# Side-chain replacements in an antibody Fv against phosphoribosyl-ATP pyrophosphatase

Target, from *Pseudomonas putida*: MSDTLNRLAEVLEERKQAAPDSSYVASLYHKGLNKILEKLGEESVETIIAAKDAQISKDYSDVIYETADLWFHSLVMLSALGQHPQAVLDELERRFGLSGHDEKAARQPSA

Starting Fv: VH: EVQLVQSGAEVKKPGSSVKVSCKASGGSLSFVTYSWVRQAPGQGLEWMGAISTFNGKANYAQKFQGRVTITADESTSTAYMELSSLRSEDTAVYYCARSGFFSWIFWYWGQGTLVTVSS VL: NFMLTQPHSVSESPGKTVTISCTRSSGSIRSDSVQWYQQRPGSAPTTVIYEDSDRRSGVPDRFSGSIDSSSNSASLTISGLKTEDEADYYCQSFDRSSNSVVFGGGTKLTVL

The site comprised a helical stretch from Arg7 to Arg15, the Asp21–Ser23 loop, and helical surfaces bearing Tyr24, Lys31, Lys39 and Asp62 to Phe72. Antibody residues are labelled heavy or light and numbered sequentially along each chain; all others belong to the target.

All structures and binding outcomes were computational predictions, not measurements. Each trial modified the baseline, meaning the best design up to that point, and only improvements were carried forward.

## The Asp21 loop and the Arg7–Arg15 helix

In trial 1, with heavy tryptophan 107 to arginine and light arginine 56 to histidine, predicted affinity fell sharply. Heavy Arg107 formed a salt bridge with Asp21 but gave up Ser22, while light His56 lost arginine's salt bridge and backbone hydrogen bond to Asp21. The new ion pair apparently could not substitute for the original arrangement.

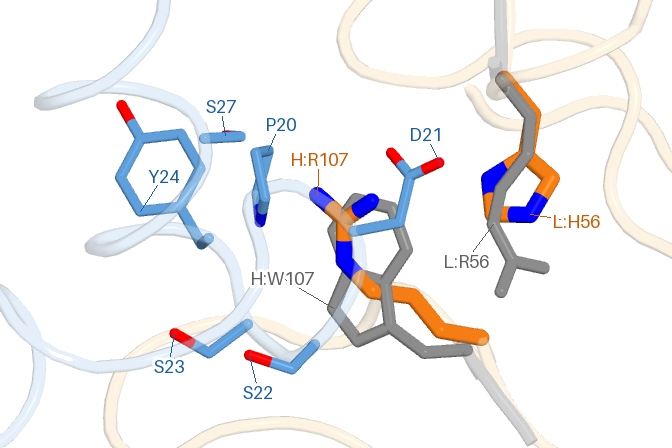
Heavy tryptophan 107 to arginine and light arginine 56 to histidine near Asp21, with old side chains gray, new ones orange and target residues blue. These views use one predicted model apiece and draw its polar contacts as dashes; a bond that most other predictions lack is treated as absent in the text.

In trial 2, given heavy serine 30 to tyrosine and heavy tyrosine 108 to asparagine, modelled binding stayed about level. Heavy Tyr30 traded hydrogen bonding with Glu14 for a bond to Glu10 and lay along the helix, whereas heavy Asn108 lost contact with Ser22. Gains and losses may have cancelled.

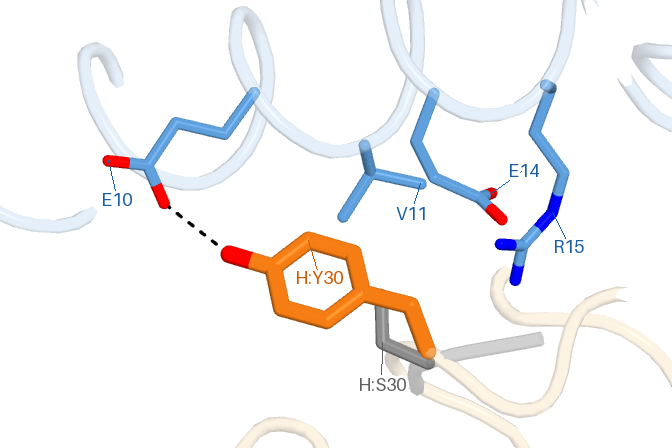
Heavy serine 30 to tyrosine beside Glu10, Val11, Glu14 and Arg15.

Following heavy phenylalanine 31 to alanine and light phenylalanine 94 to tyrosine in trial 3, the Fv was predicted to bind more tightly. Heavy Ala31 kept the Val11 contact and backbone hydrogen bond to Arg15, and heavy Phe54 reached Leu8. Light Tyr94 settled against Tyr65, which phenylalanine had only grazed. Either replacement could have improved the fit, and both entered the baseline.

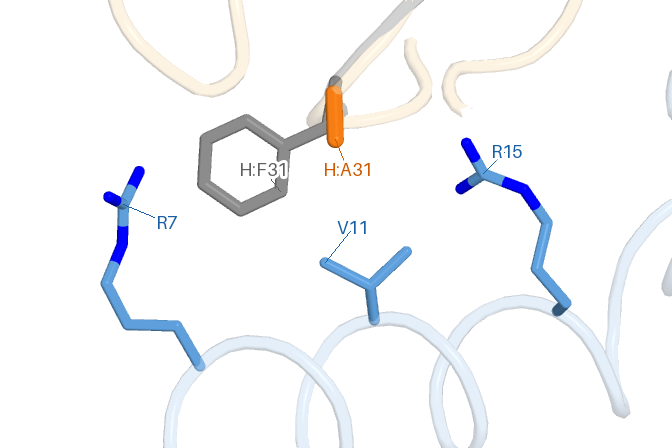
Heavy phenylalanine 31 to alanine beside Arg7, Val11 and Arg15.

Trial 4, heavy tryptophan 107 to phenylalanine with light arginine 30 to glycine, gave a comparable predicted binder. The smaller ring still met Asp21 and Ser23, though not Ser22. Light Arg56 lost its hydrogen bond to the Asp21 backbone but kept the salt bridge. Neither residue at light position 30 engaged the target consistently.

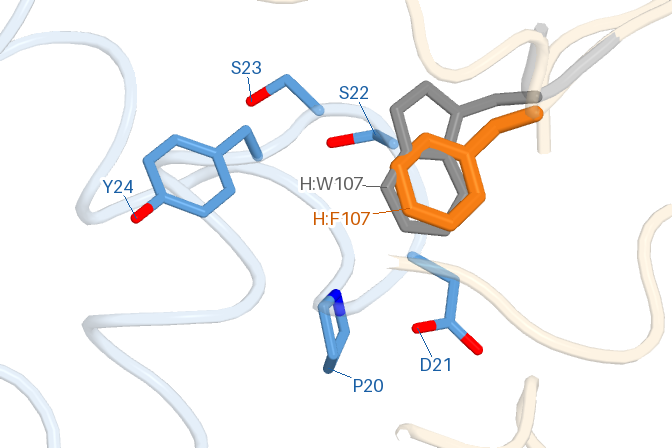
Heavy tryptophan 107 to phenylalanine at the Asp21–Ser23 loop.

## Charged contacts and the patch around Phe72

For trial 5, heavy leucine 29 to asparagine with light arginine 96 to lysine, computed affinity fell. Heavy Asn29 retained Arg15 but lost Glu14. Light Lys96 paired only with Glu66, whereas arginine's broader charged group had also bridged to Asp62. Either loss could have contributed.

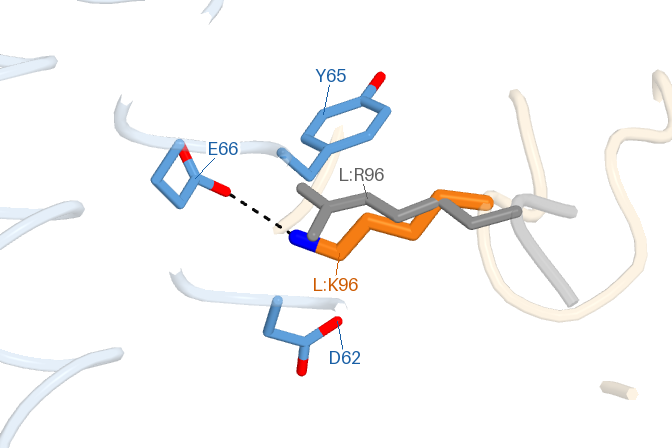
Light arginine 96 to lysine beside Asp62, Tyr65 and Glu66.

Given heavy asparagine 55 to serine in trial 6, predicted binding held roughly steady. Asparagine had merely brushed Arg7 and serine made no lasting contact, suggesting a peripheral position.

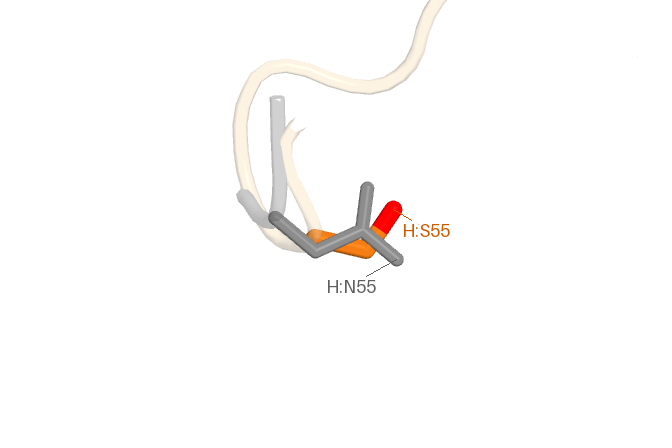
Heavy asparagine 55 to serine, with no target residue near enough to be drawn.

After heavy phenylalanine 101 to asparagine and light glutamate 51 to valine in trial 7, the Fv was expected to bind less tightly. Heavy Asn101 kept Val11 but lost Leu8 and Phe72. Light Val51 still touched Tyr24 but could not form the salt bridge with Lys39. The effects of the lost ring and lost charge were not separated.

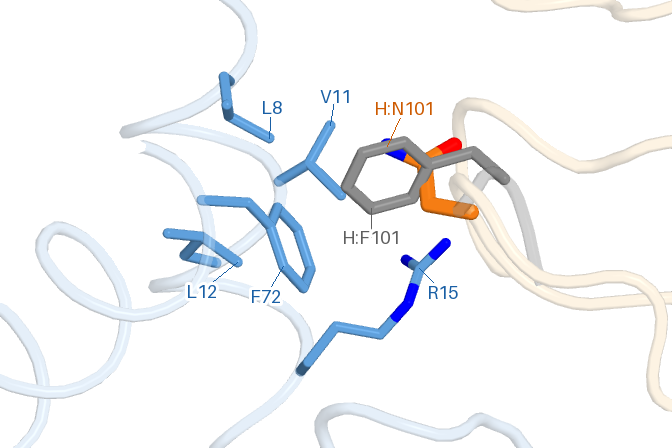
Heavy phenylalanine 101 to asparagine among Leu8, Val11 and Phe72.

Trial 8, light glutamate 51 to phenylalanine with light arginine 56 to lysine, produced a far weaker predicted binder. Light Phe51 rested against Tyr24 and Lys39 without pairing with the latter's charge. Light Lys56, though still positive, lost both the salt bridge and the hydrogen bond to Asp21. Packing alone seemed a poor substitute for these polar interactions.

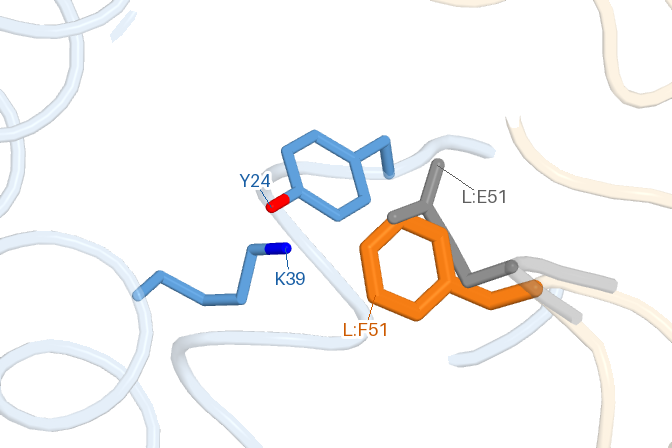
Light glutamate 51 to phenylalanine beside Tyr24 and Lys39.

## Contacts around Tyr65, Glu14 and Tyr24

With light tyrosine 94 to isoleucine in trial 9, predicted affinity stayed near the baseline. The side chain no longer engaged Tyr65, while heavy Phe102 gained His73. The ring's contact with Tyr65 therefore appeared dispensable.

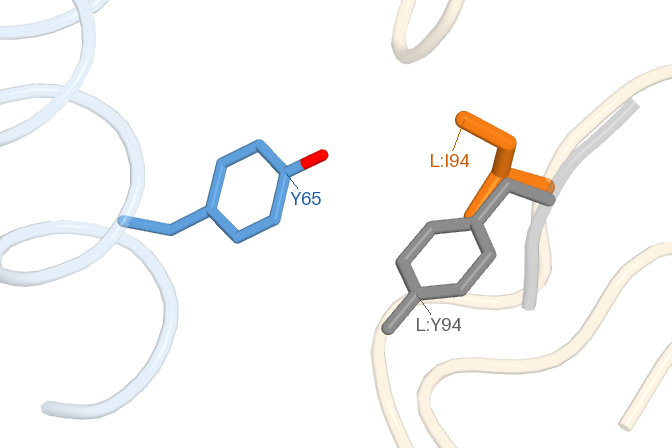
Light tyrosine 94 to isoleucine near Tyr65.

In trial 10, given heavy alanine 31 to phenylalanine and heavy phenylalanine 102 to tyrosine, modelled binding dropped slightly. Heavy Tyr102 hydrogen-bonded to Asp69 and touched Tyr24, and heavy Phe31 added Arg7, but heavy Phe54 lost Leu8 and Val11. Together with trial 3, this hinted that bulk at heavy position 31 hindered neighbouring packing, although neither trial isolated it.

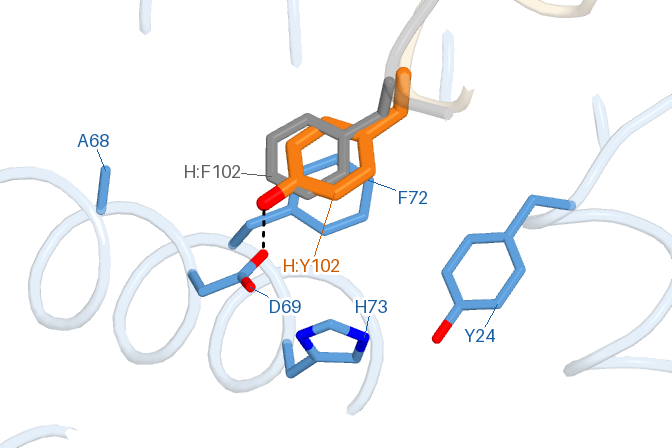
Heavy phenylalanine 102 to tyrosine among Tyr24, Asp69 and Phe72.

Following heavy serine 28 to threonine and heavy serine 30 to threonine in trial 11, the Fv was predicted to bind about as tightly as the baseline. Heavy position 28 remained at the fringe of Glu14. Heavy Thr30 preserved serine's hydrogen bonds and added packing against Glu14, without evident net benefit.

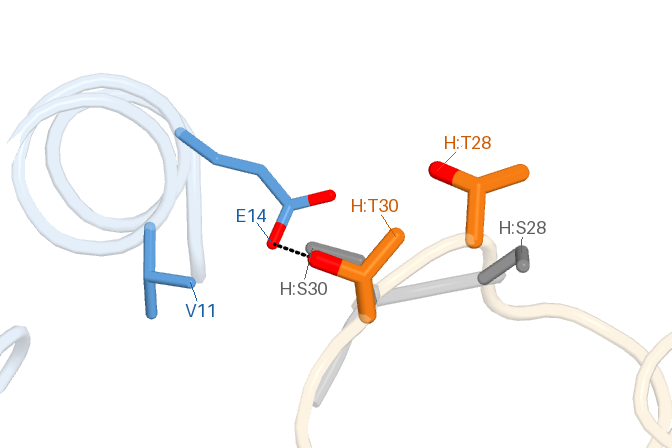
Heavy serines 28 and 30 to threonine near Val11 and Glu14.

Trial 12, heavy tryptophan 107 to histidine with light tyrosine 94 to leucine, yielded a weaker predicted binder. Heavy His107 hydrogen-bonded to the backbones of Asp21 and Tyr24, but light Arg56 lost its salt bridge, and light Leu94 scarcely reached Tyr65. Since isoleucine had been tolerated at light position 94, disturbance around Asp21 seemed the likelier cause.

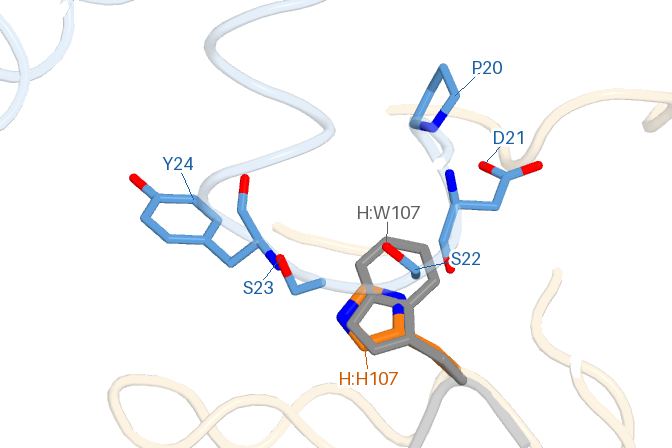
Heavy tryptophan 107 to histidine beside Asp21 through Tyr24.

For trial 13, heavy serine 30 to threonine with heavy serine 103 to aspartate, computed affinity rose. Heavy Thr30 again leaned on Glu14. Heavy Asp103 kept the Tyr24 contact and added a hydrogen bond to its backbone, a role suited to a carboxylate. The level result of trial 11 pointed toward aspartate as the contributor, though it was never tested alone. Both replacements joined the baseline.

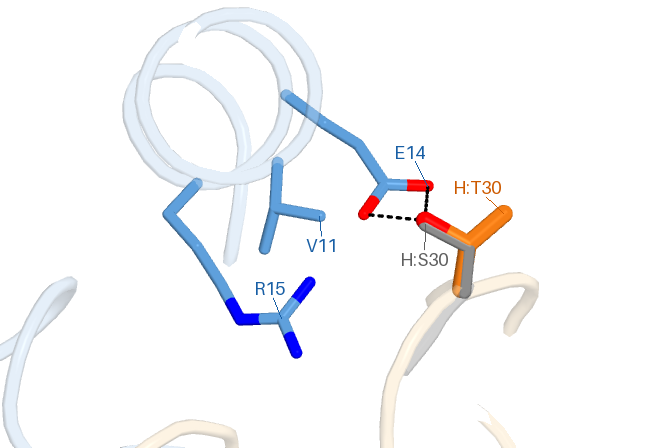
Heavy serine 30 to threonine beside Val11, Glu14 and Arg15.

## Heavy CDR3 against Leu8, Val11 and Phe72

Given heavy phenylalanine 102 to proline and heavy tryptophan 107 to phenylalanine in trial 14, predicted binding was essentially unchanged. Heavy Pro102 kept Phe72 but lost Asp69, and heavy Phe107 covered the same loop residues as tryptophan. Heavy Phe101 left Leu8, Val11 and Phe72 while gaining a backbone hydrogen bond to Arg15, which perhaps compensated.

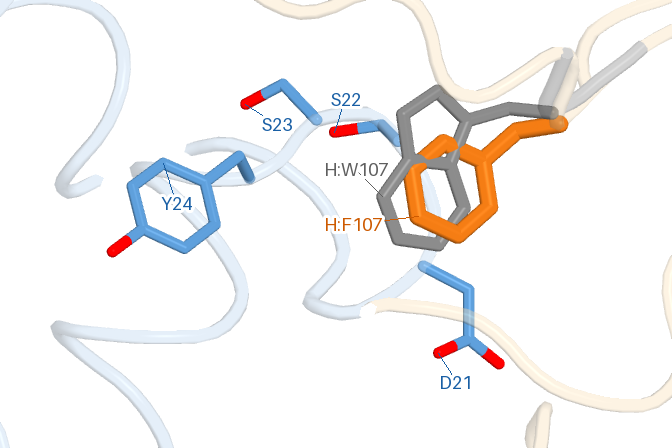
Heavy tryptophan 107 to phenylalanine beside Asp21 through Tyr24.

Following heavy phenylalanine 101 to glycine in trial 15, the Fv was expected to bind slightly more tightly. Glycine made no stable contact, but heavy Phe102 took over Leu8 and Val11, and heavy Gly100 gained a backbone hydrogen bond to Arg15. Added room and flexibility plausibly allowed this rearrangement, and the replacement was retained.

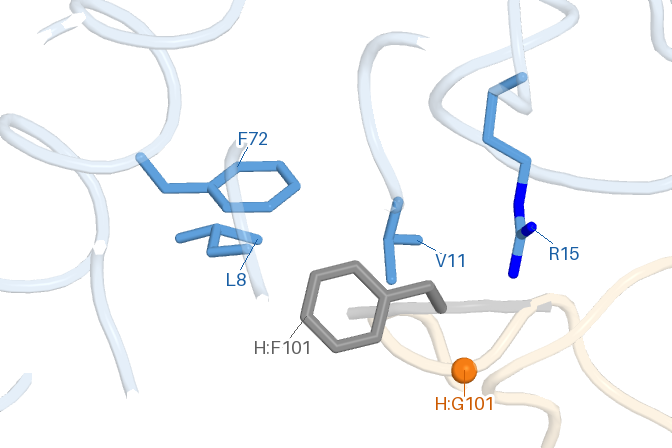
Heavy phenylalanine 101 to glycine among Leu8, Val11, Arg15 and Phe72.

## The complete interface

The best design came from trial 15: VH: EVQLVQSGAEVKKPGSSVKVSCKASGGSLTAVTYSWVRQAPGQGLEWMGAISTFNGKANYAQKFQGRVTITADESTSTAYMELSSLRSEDTAVYYCARSGGFDWIFWYWGQGTLVTVSS VL: NFMLTQPHSVSESPGKTVTISCTRSSGSIRSDSVQWYQQRPGSAPTTVIYEDSDRRSGVPDRFSGSIDSSSNSASLTISGLKTEDEADYYCQSYDRSSNSVVFGGGTKLTVL

It differed from the start by heavy Thr30, Ala31, Gly101 and Asp103, and light Tyr94. Its interface was modelled with confidence, and its predicted binding was far stronger than that of the starting Fv.

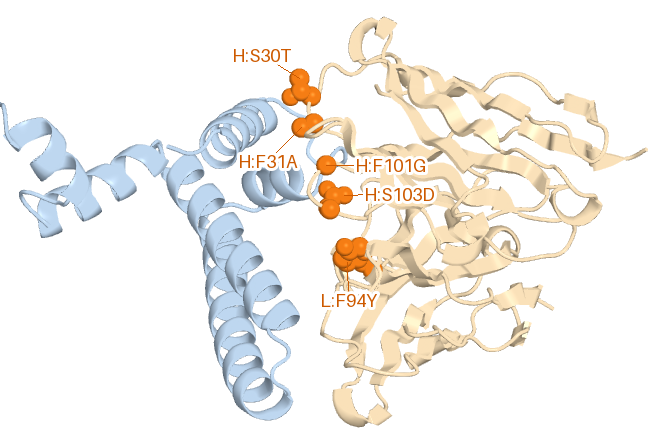
The final complex, with the target pale blue, the Fv pale orange and side chains differing from the start as orange spheres.

Overall, the predictions favored light-chain charges matched to the target: light Arg56 with Asp21, light Glu51 with Lys39, and light Arg96 with Asp62 and Glu66. Light Asp54 also paired with Lys31 but was never varied. On the heavy chain, they favored tryptophan or phenylalanine at 107 over the Asp21 loop, aspartate at 103 for the Tyr24 backbone, a hydroxyl at 30 near Glu14, and a small side chain at 31. The Leu8–Val11–Phe72 patch was best served by hydrophobic heavy Phe102 beside a flexible heavy Gly101.

The predictions disfavored variants with lysine or histidine at light 56, lysine at light 96, hydrophobic residues at light 51, or arginine or histidine at heavy 107. Each was tested alongside another replacement, but every plain or large decline involved a lost light-chain salt bridge, which new contacts elsewhere did not offset.